# Reworking a nanobody against a ParE-like toxin domain

The nanobody covers a mostly helical surface on a ParE-like toxin domain from a bacterial type II toxin-antitoxin system. A row of acidic side chains runs along one helix, beside a hydrophobic patch formed by helix and strand residues.

Target sequence: MKMLFKPPFRKFVKKQSRSFQLAIEDEVEKILNNTDIGETKKGDLSEFKVHKCNFKGQQFLIAYHLEKHCIILYMIGSHENFYLKLKRHLKEAE

Starting nanobody: QVQLVESGGALVQPGGSLRLSCAASGRTISDYAMRWYRQAPGKEREWVAYIRSGGSLALYEDSVKGRFTISRDDARNTVYLQMNSLKPEDTAVYYCAALLSLILSDEEYWGQGTQVTVSS

Folding the sequences together gives this model.
């Protein structure tokens, strides 16, 4: 199982404190350990699963997509406008 | 620059136990997440276990949960994999790996591997 990180994901992580970066990596490892951990979405986002995480009392979300031999980490961010931003990124990638 | 050397691989019977060691040198591993991988003949390398830098979080591949335990001793610069209730399916070369960042860097340090064979 190979992991790919899209630019929005990497850019977000690069800006965070080391302690938050470590917490994010733990959550990515949890996804690798169980790819069904994320909630499957409907409609335009039906190809995505979203893993809901907490760090120091604040929620953050990880959107990922599964292919045959690959997990694509698409976006990470706070809950506010997360799904709107995700839909926007999908339109730009098309 | 990190060098990793695995040891403790052996031939054991089904139901047996082994403890693998991964000795690190060149730098301390206290800031690294440490992982065990394994590769059976003709198969791709697969993740087995993970232990976070500085923390107590450990994660395991489903087929080894409850049988394998990863641990770290940062004072001795060493990571361990305790393997209990071994099965023929656990036969593989086991590799220790140190990754500073999974997301931001492809920088990886790998050991040479140690052979574990589980056979009647």
């Amino acid at each position: 199982m190979k992991m790919l990180f899209k630019p929005p994901f990497r850019k977000f992580v690069k800006k965070q404190s080391r302690s938050f970066q470590l917490a994010i990596e733990d959550e990515v490892e949890k996804i690798l350990n169980n790819t069904d951990i994320g909630e499957t979405k409907k409609g335009d986002l039906s190809e995505f699963k979203v893993h809901k995480c907490n760090f120091k009392g604040q929620q953050f979300l990880i959107a990922y997509h599964l292919e045959k031999h690959c997990i694509i980490l698409y976006m990470i961010g706070s809950h506010e406008n997360f799904y709107l931003k995700l839909k926007r990124h999908l339109k730009e990638a098309e | 620059q990190v060098q990793l050397v695995e040891s403790g691989g052996a031939l054991v019977q089904p139901g047996g136990s082994l403890r693998l060691s991964c000795a690190a040198s060149g730098r301390t591993i206290s800031d690294y997440a440490m992982r065990w991988y394994r590769q059976a003949p003709g198969k791709e390398r697969e993740w087995v276990a993970y232990i976070r830098s500085g923390g107590s979080l450990a994660l395991y591949e489903d087929s080894v949960k409850g049988r394998f335990t990863i641990s770290r001793d940062d004072a001795r610069n060493t990571v361990y994999l305790q393997m209990n209730s071994l099965k023929p399916e656990d036969t593989a070369v086991y590799y220790c790996a140190a990754l500073l960042s999974l997301i931001l860097s492809d920088e990886e340090y790998w050991g040479q591997g140690t052979q574990v064979t589980v056979s009647s």

Numbering is sequential along each chain and follows no antibody scheme. All structures and effects on binding here are computed, not measured.

At the start, binder R35, Y50, R52 and S101 make polar contacts with the acidic row, target E25, D26 and E29. In CDR3, L102, I103 and L104 cover the patch around target M3, F5, F9 and V13. Each variant is built on the best design so far, the parent sequence.

## L59K

In this binder, L59K sharply reduces predicted binding. The CDR2 leucine lies against target E29 and K30, and with lysine there is no reliable pose to inspect. A positive charge might look attractive near E29, but it probably sacrifices nonpolar contact and sits poorly beside K30.

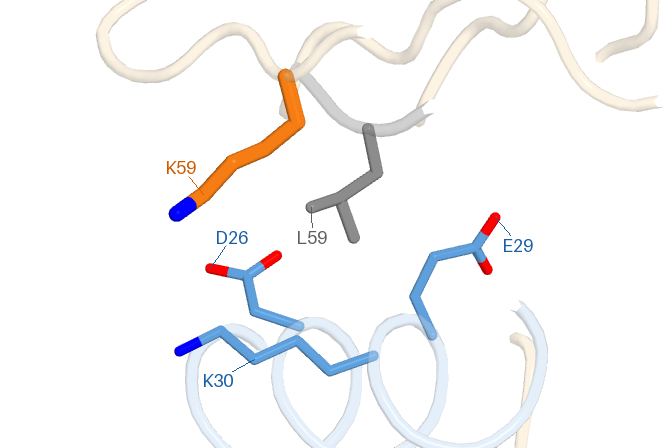
L59K near target D26, E29 and K30, with the old side chain gray, the new one orange and target residues blue. Here and below, any dashes link polar atoms that lie close in one sampled model; the text counts only contacts that most of the models share.

## G54S/L57H/L99R

The predicted outcome of G54S/L57H/L99R is a gain in binding. In CDR2, H57 keeps the leucine's contact with target D26 and adds a hydrogen bond to it. Positions 54 and 99 make no consistent target contact before or after. Binder R52 shifts its packing from target D26 to L22, and binder L100 loses a backbone hydrogen bond to target R18.

The histidine's bond is a plausible explanation, but the replacements arrive together and none can be singled out. This variant becomes the parent sequence.

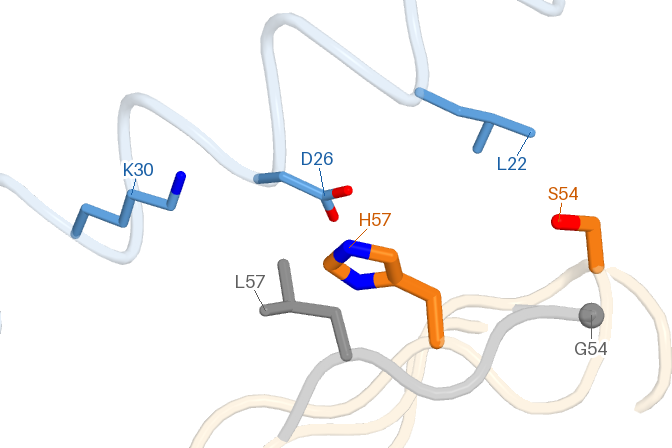
L57H and G54S with target L22, D26 and K30.

## R52T

Carrying R52T, the binder is predicted to bind less well than the parent sequence. The CDR2 arginine rests on target L22 and forms a salt bridge with D26, whereas threonine merely touches D26. Binder H57 also leaves D26 for target K30. New contacts, from binder D31 to target R18 and binder L59 to target N33, apparently cannot make up for stripping the aspartate of these polar partners.

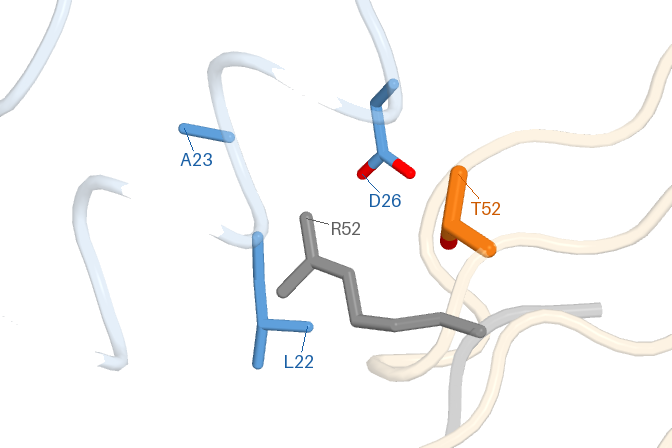
R52T with target L22, A23 and D26.

## R52W/L59I/S101K

R52W/L59I/S101K seems to hurt modelled binding badly, and the complex has no dependable arrangement. The replacements remove the salt bridge to target D26, reshape the side chain against E29 and K30, and take away the serine that bonds to E25. Any of these could contribute.

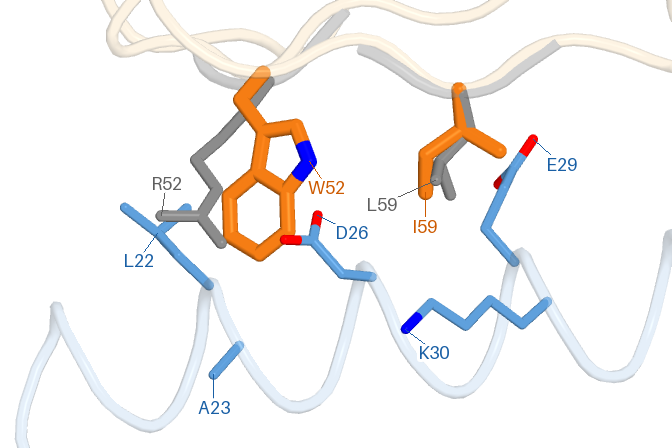
R52W and L59I laid onto the parent pose, with target L22, A23, D26, E29 and K30.

## H57P

Judged against the parent sequence, H57P confers diminished predicted binding. Histidine both touches and hydrogen-bonds to target D26, while proline only grazes it. Proline has no hydrogen to donate to a carboxylate, and it may also constrain the CDR2 backbone.

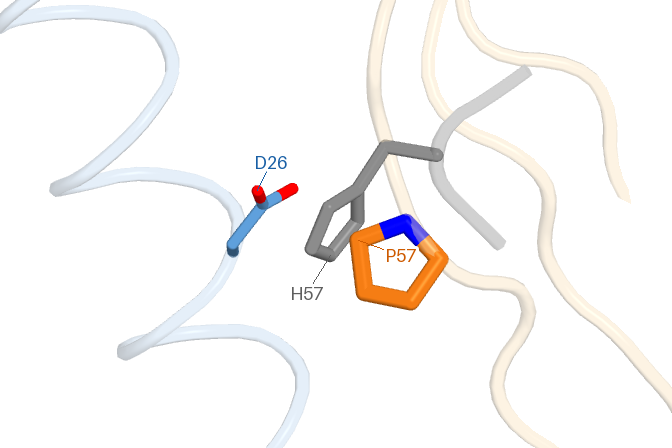
H57P with target D26.

## R35G

The binder carrying R35G is predicted to underperform the parent sequence by a wide margin. This CDR1 arginine lies along target E29 and forms a salt bridge with it. Glycine offers neither reach nor charge, which probably explains why the variant finds no convincing pose.

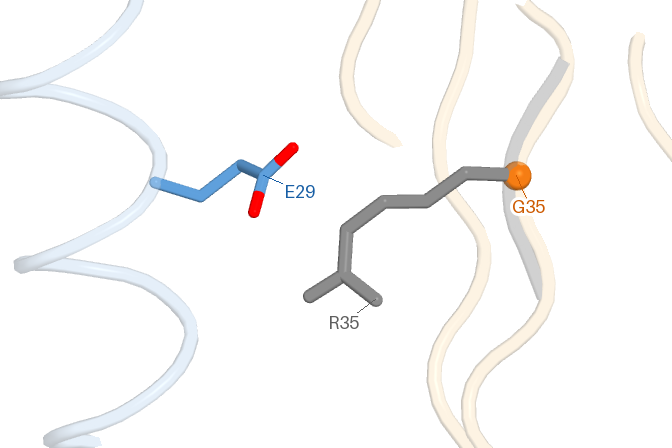
R35G laid onto the parent pose, with target E29.

## Y50H/S53E/I103N

In this binder, Y50H/S53E/I103N greatly reduces computed binding and leaves the pose uncertain. In the parent sequence, Y50 hydrogen-bonds to target D26, S53 hydrogen-bonds to target R18, and I103 nestles among target F5, F9, R10, V13 and E25. Asparagine seems a poor match for that largely nonpolar site, although the two CDR2 replacements could also be responsible.

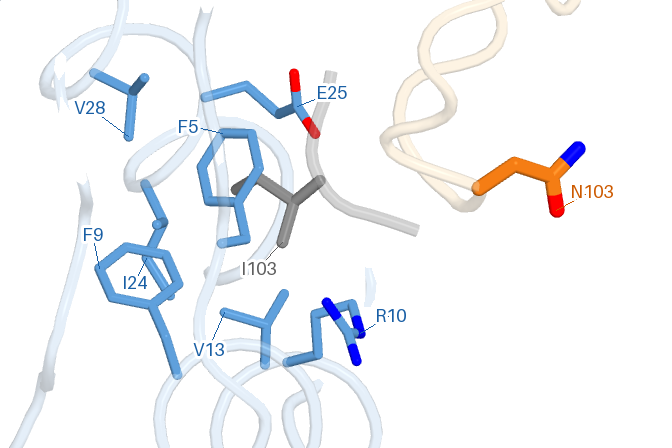
I103N laid onto the parent pose, with target F5, F9, R10, V13, I24, E25 and V28.

## R35Y/Y50R/I103S

The expected outcome of R35Y/Y50R/I103S is a large loss of binding. The arginine paired with target E29 is gone, as is the tyrosine bonded to D26, and a small polar serine stands in for the isoleucine at the hydrophobic patch. The new arginine at 50 does not rescue the combination, and without a trustworthy pose its contacts are unknown.

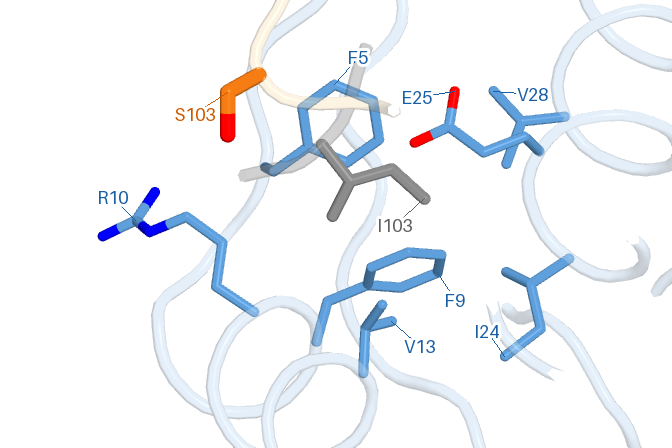
I103S laid onto the parent pose, with target F5, F9, R10, V13, I24, E25 and V28.

## L102F

Carrying L102F, the binder is essentially unchanged in predicted binding. Leucine contacts target V28 and bonds to E25 through its backbone, while phenylalanine only brushes V13, Q21 and E25. Binder H57 also loses its hydrogen bond to target D26. In exchange, binder R99 reaches target M3 and binder D106 forms a salt bridge with target R10, so gains and losses may cancel. The parent sequence keeps its leucine.

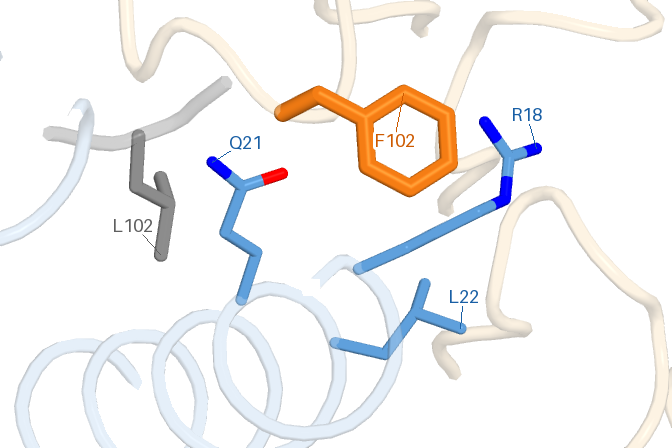
L102F, with the earlier binder laid onto the new pose, near target R18, Q21 and L22.

## R35K/Y50K/I103R

R35K/Y50K/I103R seems to hurt predicted binding severely, and no settled pose emerges. All three new side chains are positive, so charge alone appears insufficient for this acidic helix. The lysines may fail to reproduce the contacts of R35 and Y50 with target E29 and D26, and arginine at 103 would bring a charge into the hydrophobic patch, close to target R10.

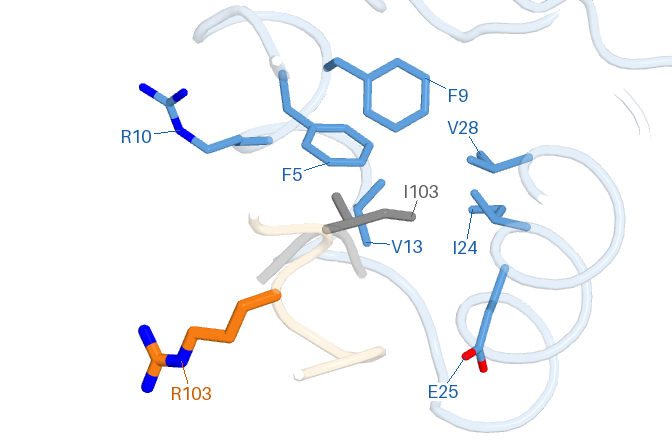
I103R with target F5, F9, R10, V13, I24, E25 and V28.

## S101Q

Against the parent sequence, S101Q confers weaker modelled binding. Serine hydrogen-bonds to target E25, whereas the longer glutamine leans on L22 and E25 without that bond. Binder H57 loses its bond to target D26 too. Although binder R99 gains salt bridges with target E25 and E29, the original hydrogen bonds appear to be worth more.

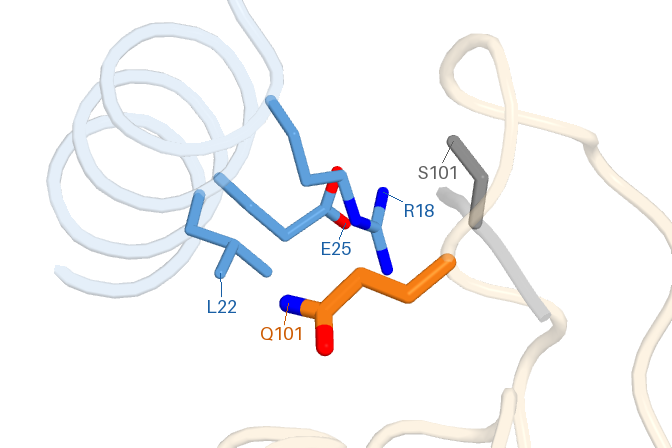
S101Q with target R18, L22 and E25.

## Y50L

With Y50L, the binder falls far short of the parent sequence in predicted binding and cannot be placed reliably. The CDR2 tyrosine hydrogen-bonds to target D26 while lying against E29. Leucine has neither the polar tip nor the flat ring, and probably suits a position between carboxylates poorly.

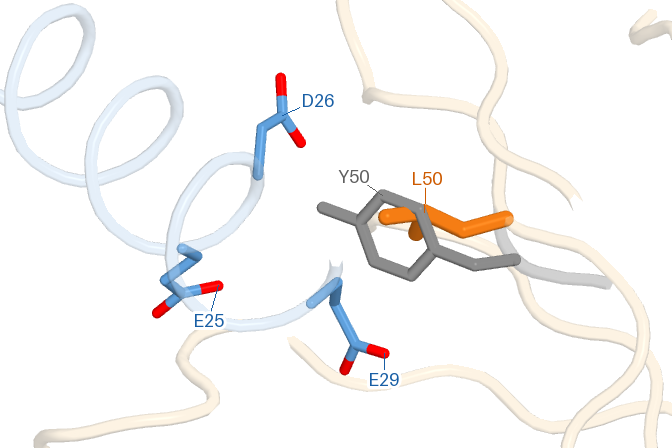
Y50L with target E25, D26 and E29.

## Y50H

On its own, Y50H reduces predicted binding. Histidine stays against target E29 and hydrogen-bonds to it, but gives up the bond to D26. Added contacts from binder R52, L100 and L102, to target D26, R18 and E29 respectively, do not close the gap.

The loss is milder than with leucine, suggesting that a polar ring does part of tyrosine's job. It is also milder than with Y50H/S53E/I103N, which implicates at least one of the other replacements there.

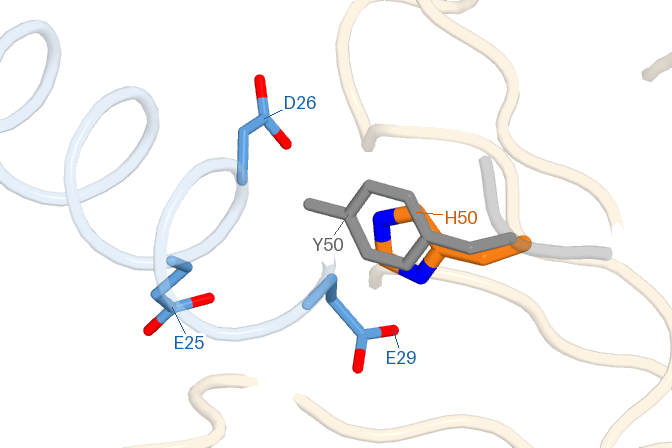
Y50H with target E25, D26 and E29.

## L59R

The computed outcome of L59R is a steep loss of binding, with no well-defined complex. Both arginine and lysine now fare badly in place of the leucine against target E29 and K30. That strengthens the inference that a long, positive side chain is unwelcome here.

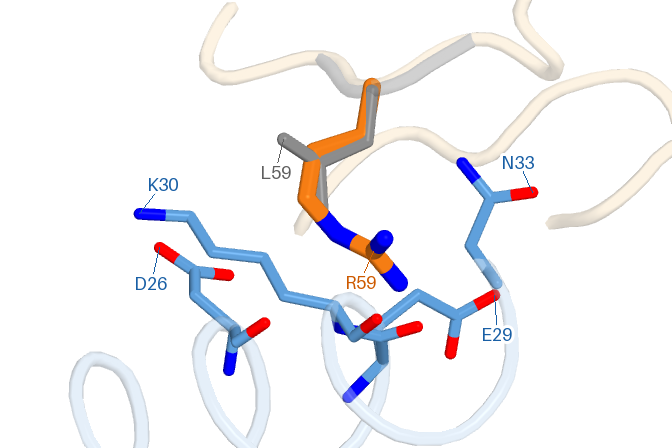
L59R laid onto the parent pose, with target D26, E29, K30 and N33.

## L102I

Carrying L102I, the binder is about level with the parent sequence in predicted binding. Isoleucine keeps the contact with target V28 and adds M3, but loses the backbone hydrogen bond to E25. Next door, binder I103 gains a backbone bond to target R10. Position 102 seems tolerant of different hydrophobic shapes, and the replacement is not carried forward.

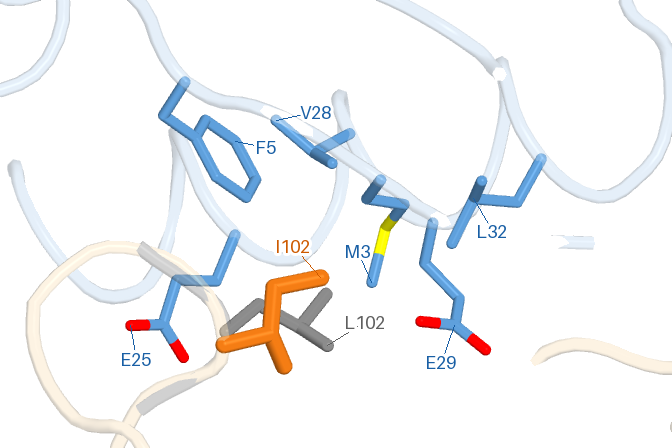
L102I with target M3, F5, E25, V28, E29 and L32.

## L104F

L104F seems to help predicted binding greatly. In the parent sequence, leucine touches target V13 and K14. Phenylalanine keeps both and extends to R10, while binder L102 gains contact with target E29 and L32. The broader ring probably gives better coverage of the valine and the aliphatic stems of the two basic residues. This variant becomes the parent sequence.

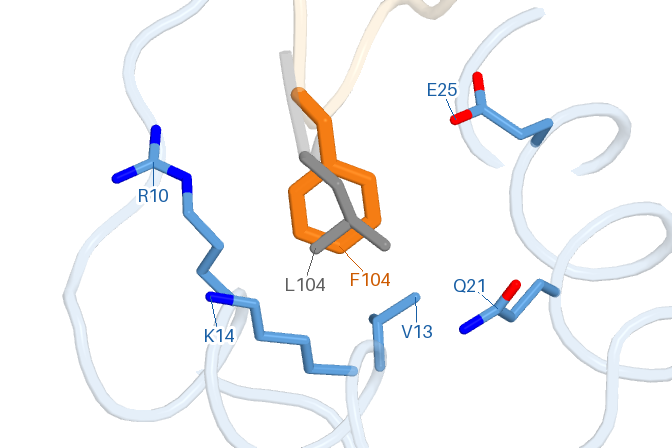
L104F with target R10, V13, K14, Q21 and E25.

## A33Q

Judged against this parent sequence, A33Q confers improved predicted binding. The CDR1 alanine makes no lasting contact, but glutamine reaches target E25 and hydrogen-bonds to it. Binder L102 also picks up target M3. The likely benefit is an extra donor for the acidic row, supplied from a previously idle position. The replacement is kept.

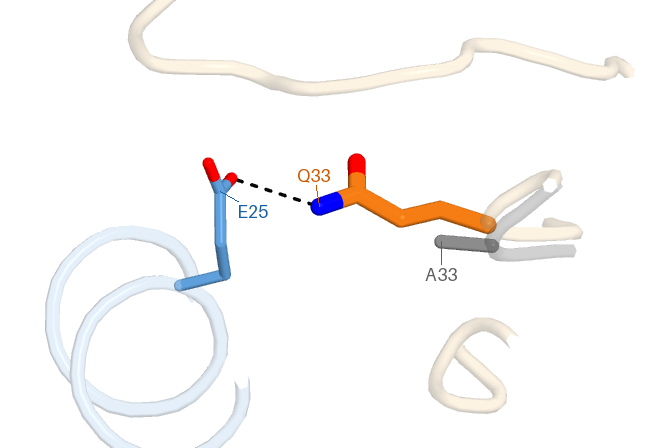
A33Q with target E25.

## G54S/L57H/L99R with L104F and A33Q

The best design overall combines these five replacements. It is predicted to bind far better than the starting nanobody, with a confidently modelled interface.

Final nanobody: QVQLVESGGALVQPGGSLRLSCAASGRTISDYQMRWYRQAPGKEREWVAYIRSSGSHALYEDSVKGRFTISRDDARNTVYLQMNSLKPEDTAVYYCAARLSLIFSDEEYWGQGTQVTVSS

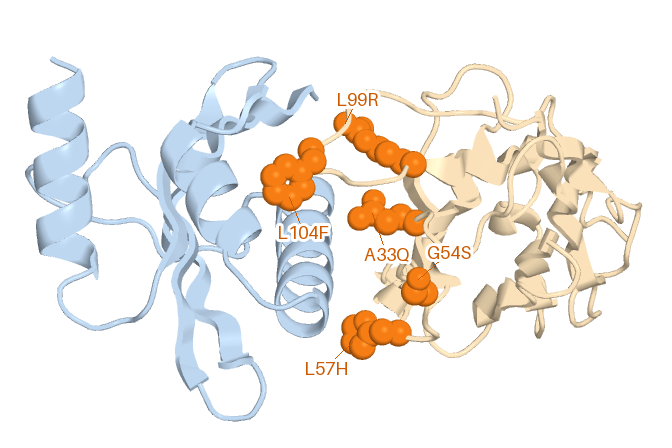
The final complex, with the target pale blue, the binder pale orange and side chains that differ from the start as orange spheres.

Along the target's acidic helix, the predictions favor well-placed hydrogen-bond donors and arginines. Binder Q33 and S101 serve target E25. Binder Y50, R52 and H57 surround target D26, and binder R35 and framework W47 engage target E29.

Over the neighboring patch, they favor hydrophobic CDR3 side chains: leucine or a comparable residue at 102, and phenylalanine over leucine at 104. Isoleucine at 103 sits against target F5, F9, V13 and V28 and looks worth keeping, although its polar and charged replacements appear only in combinations.

The predictions argue against a positive charge in place of binder L59, shortening the arginines at 35 and 52, leucine or histidine at 50, proline at 57 and glutamine at 101. Even beside so many carboxylates, the fit of each side chain appears to count for more than added positive charge.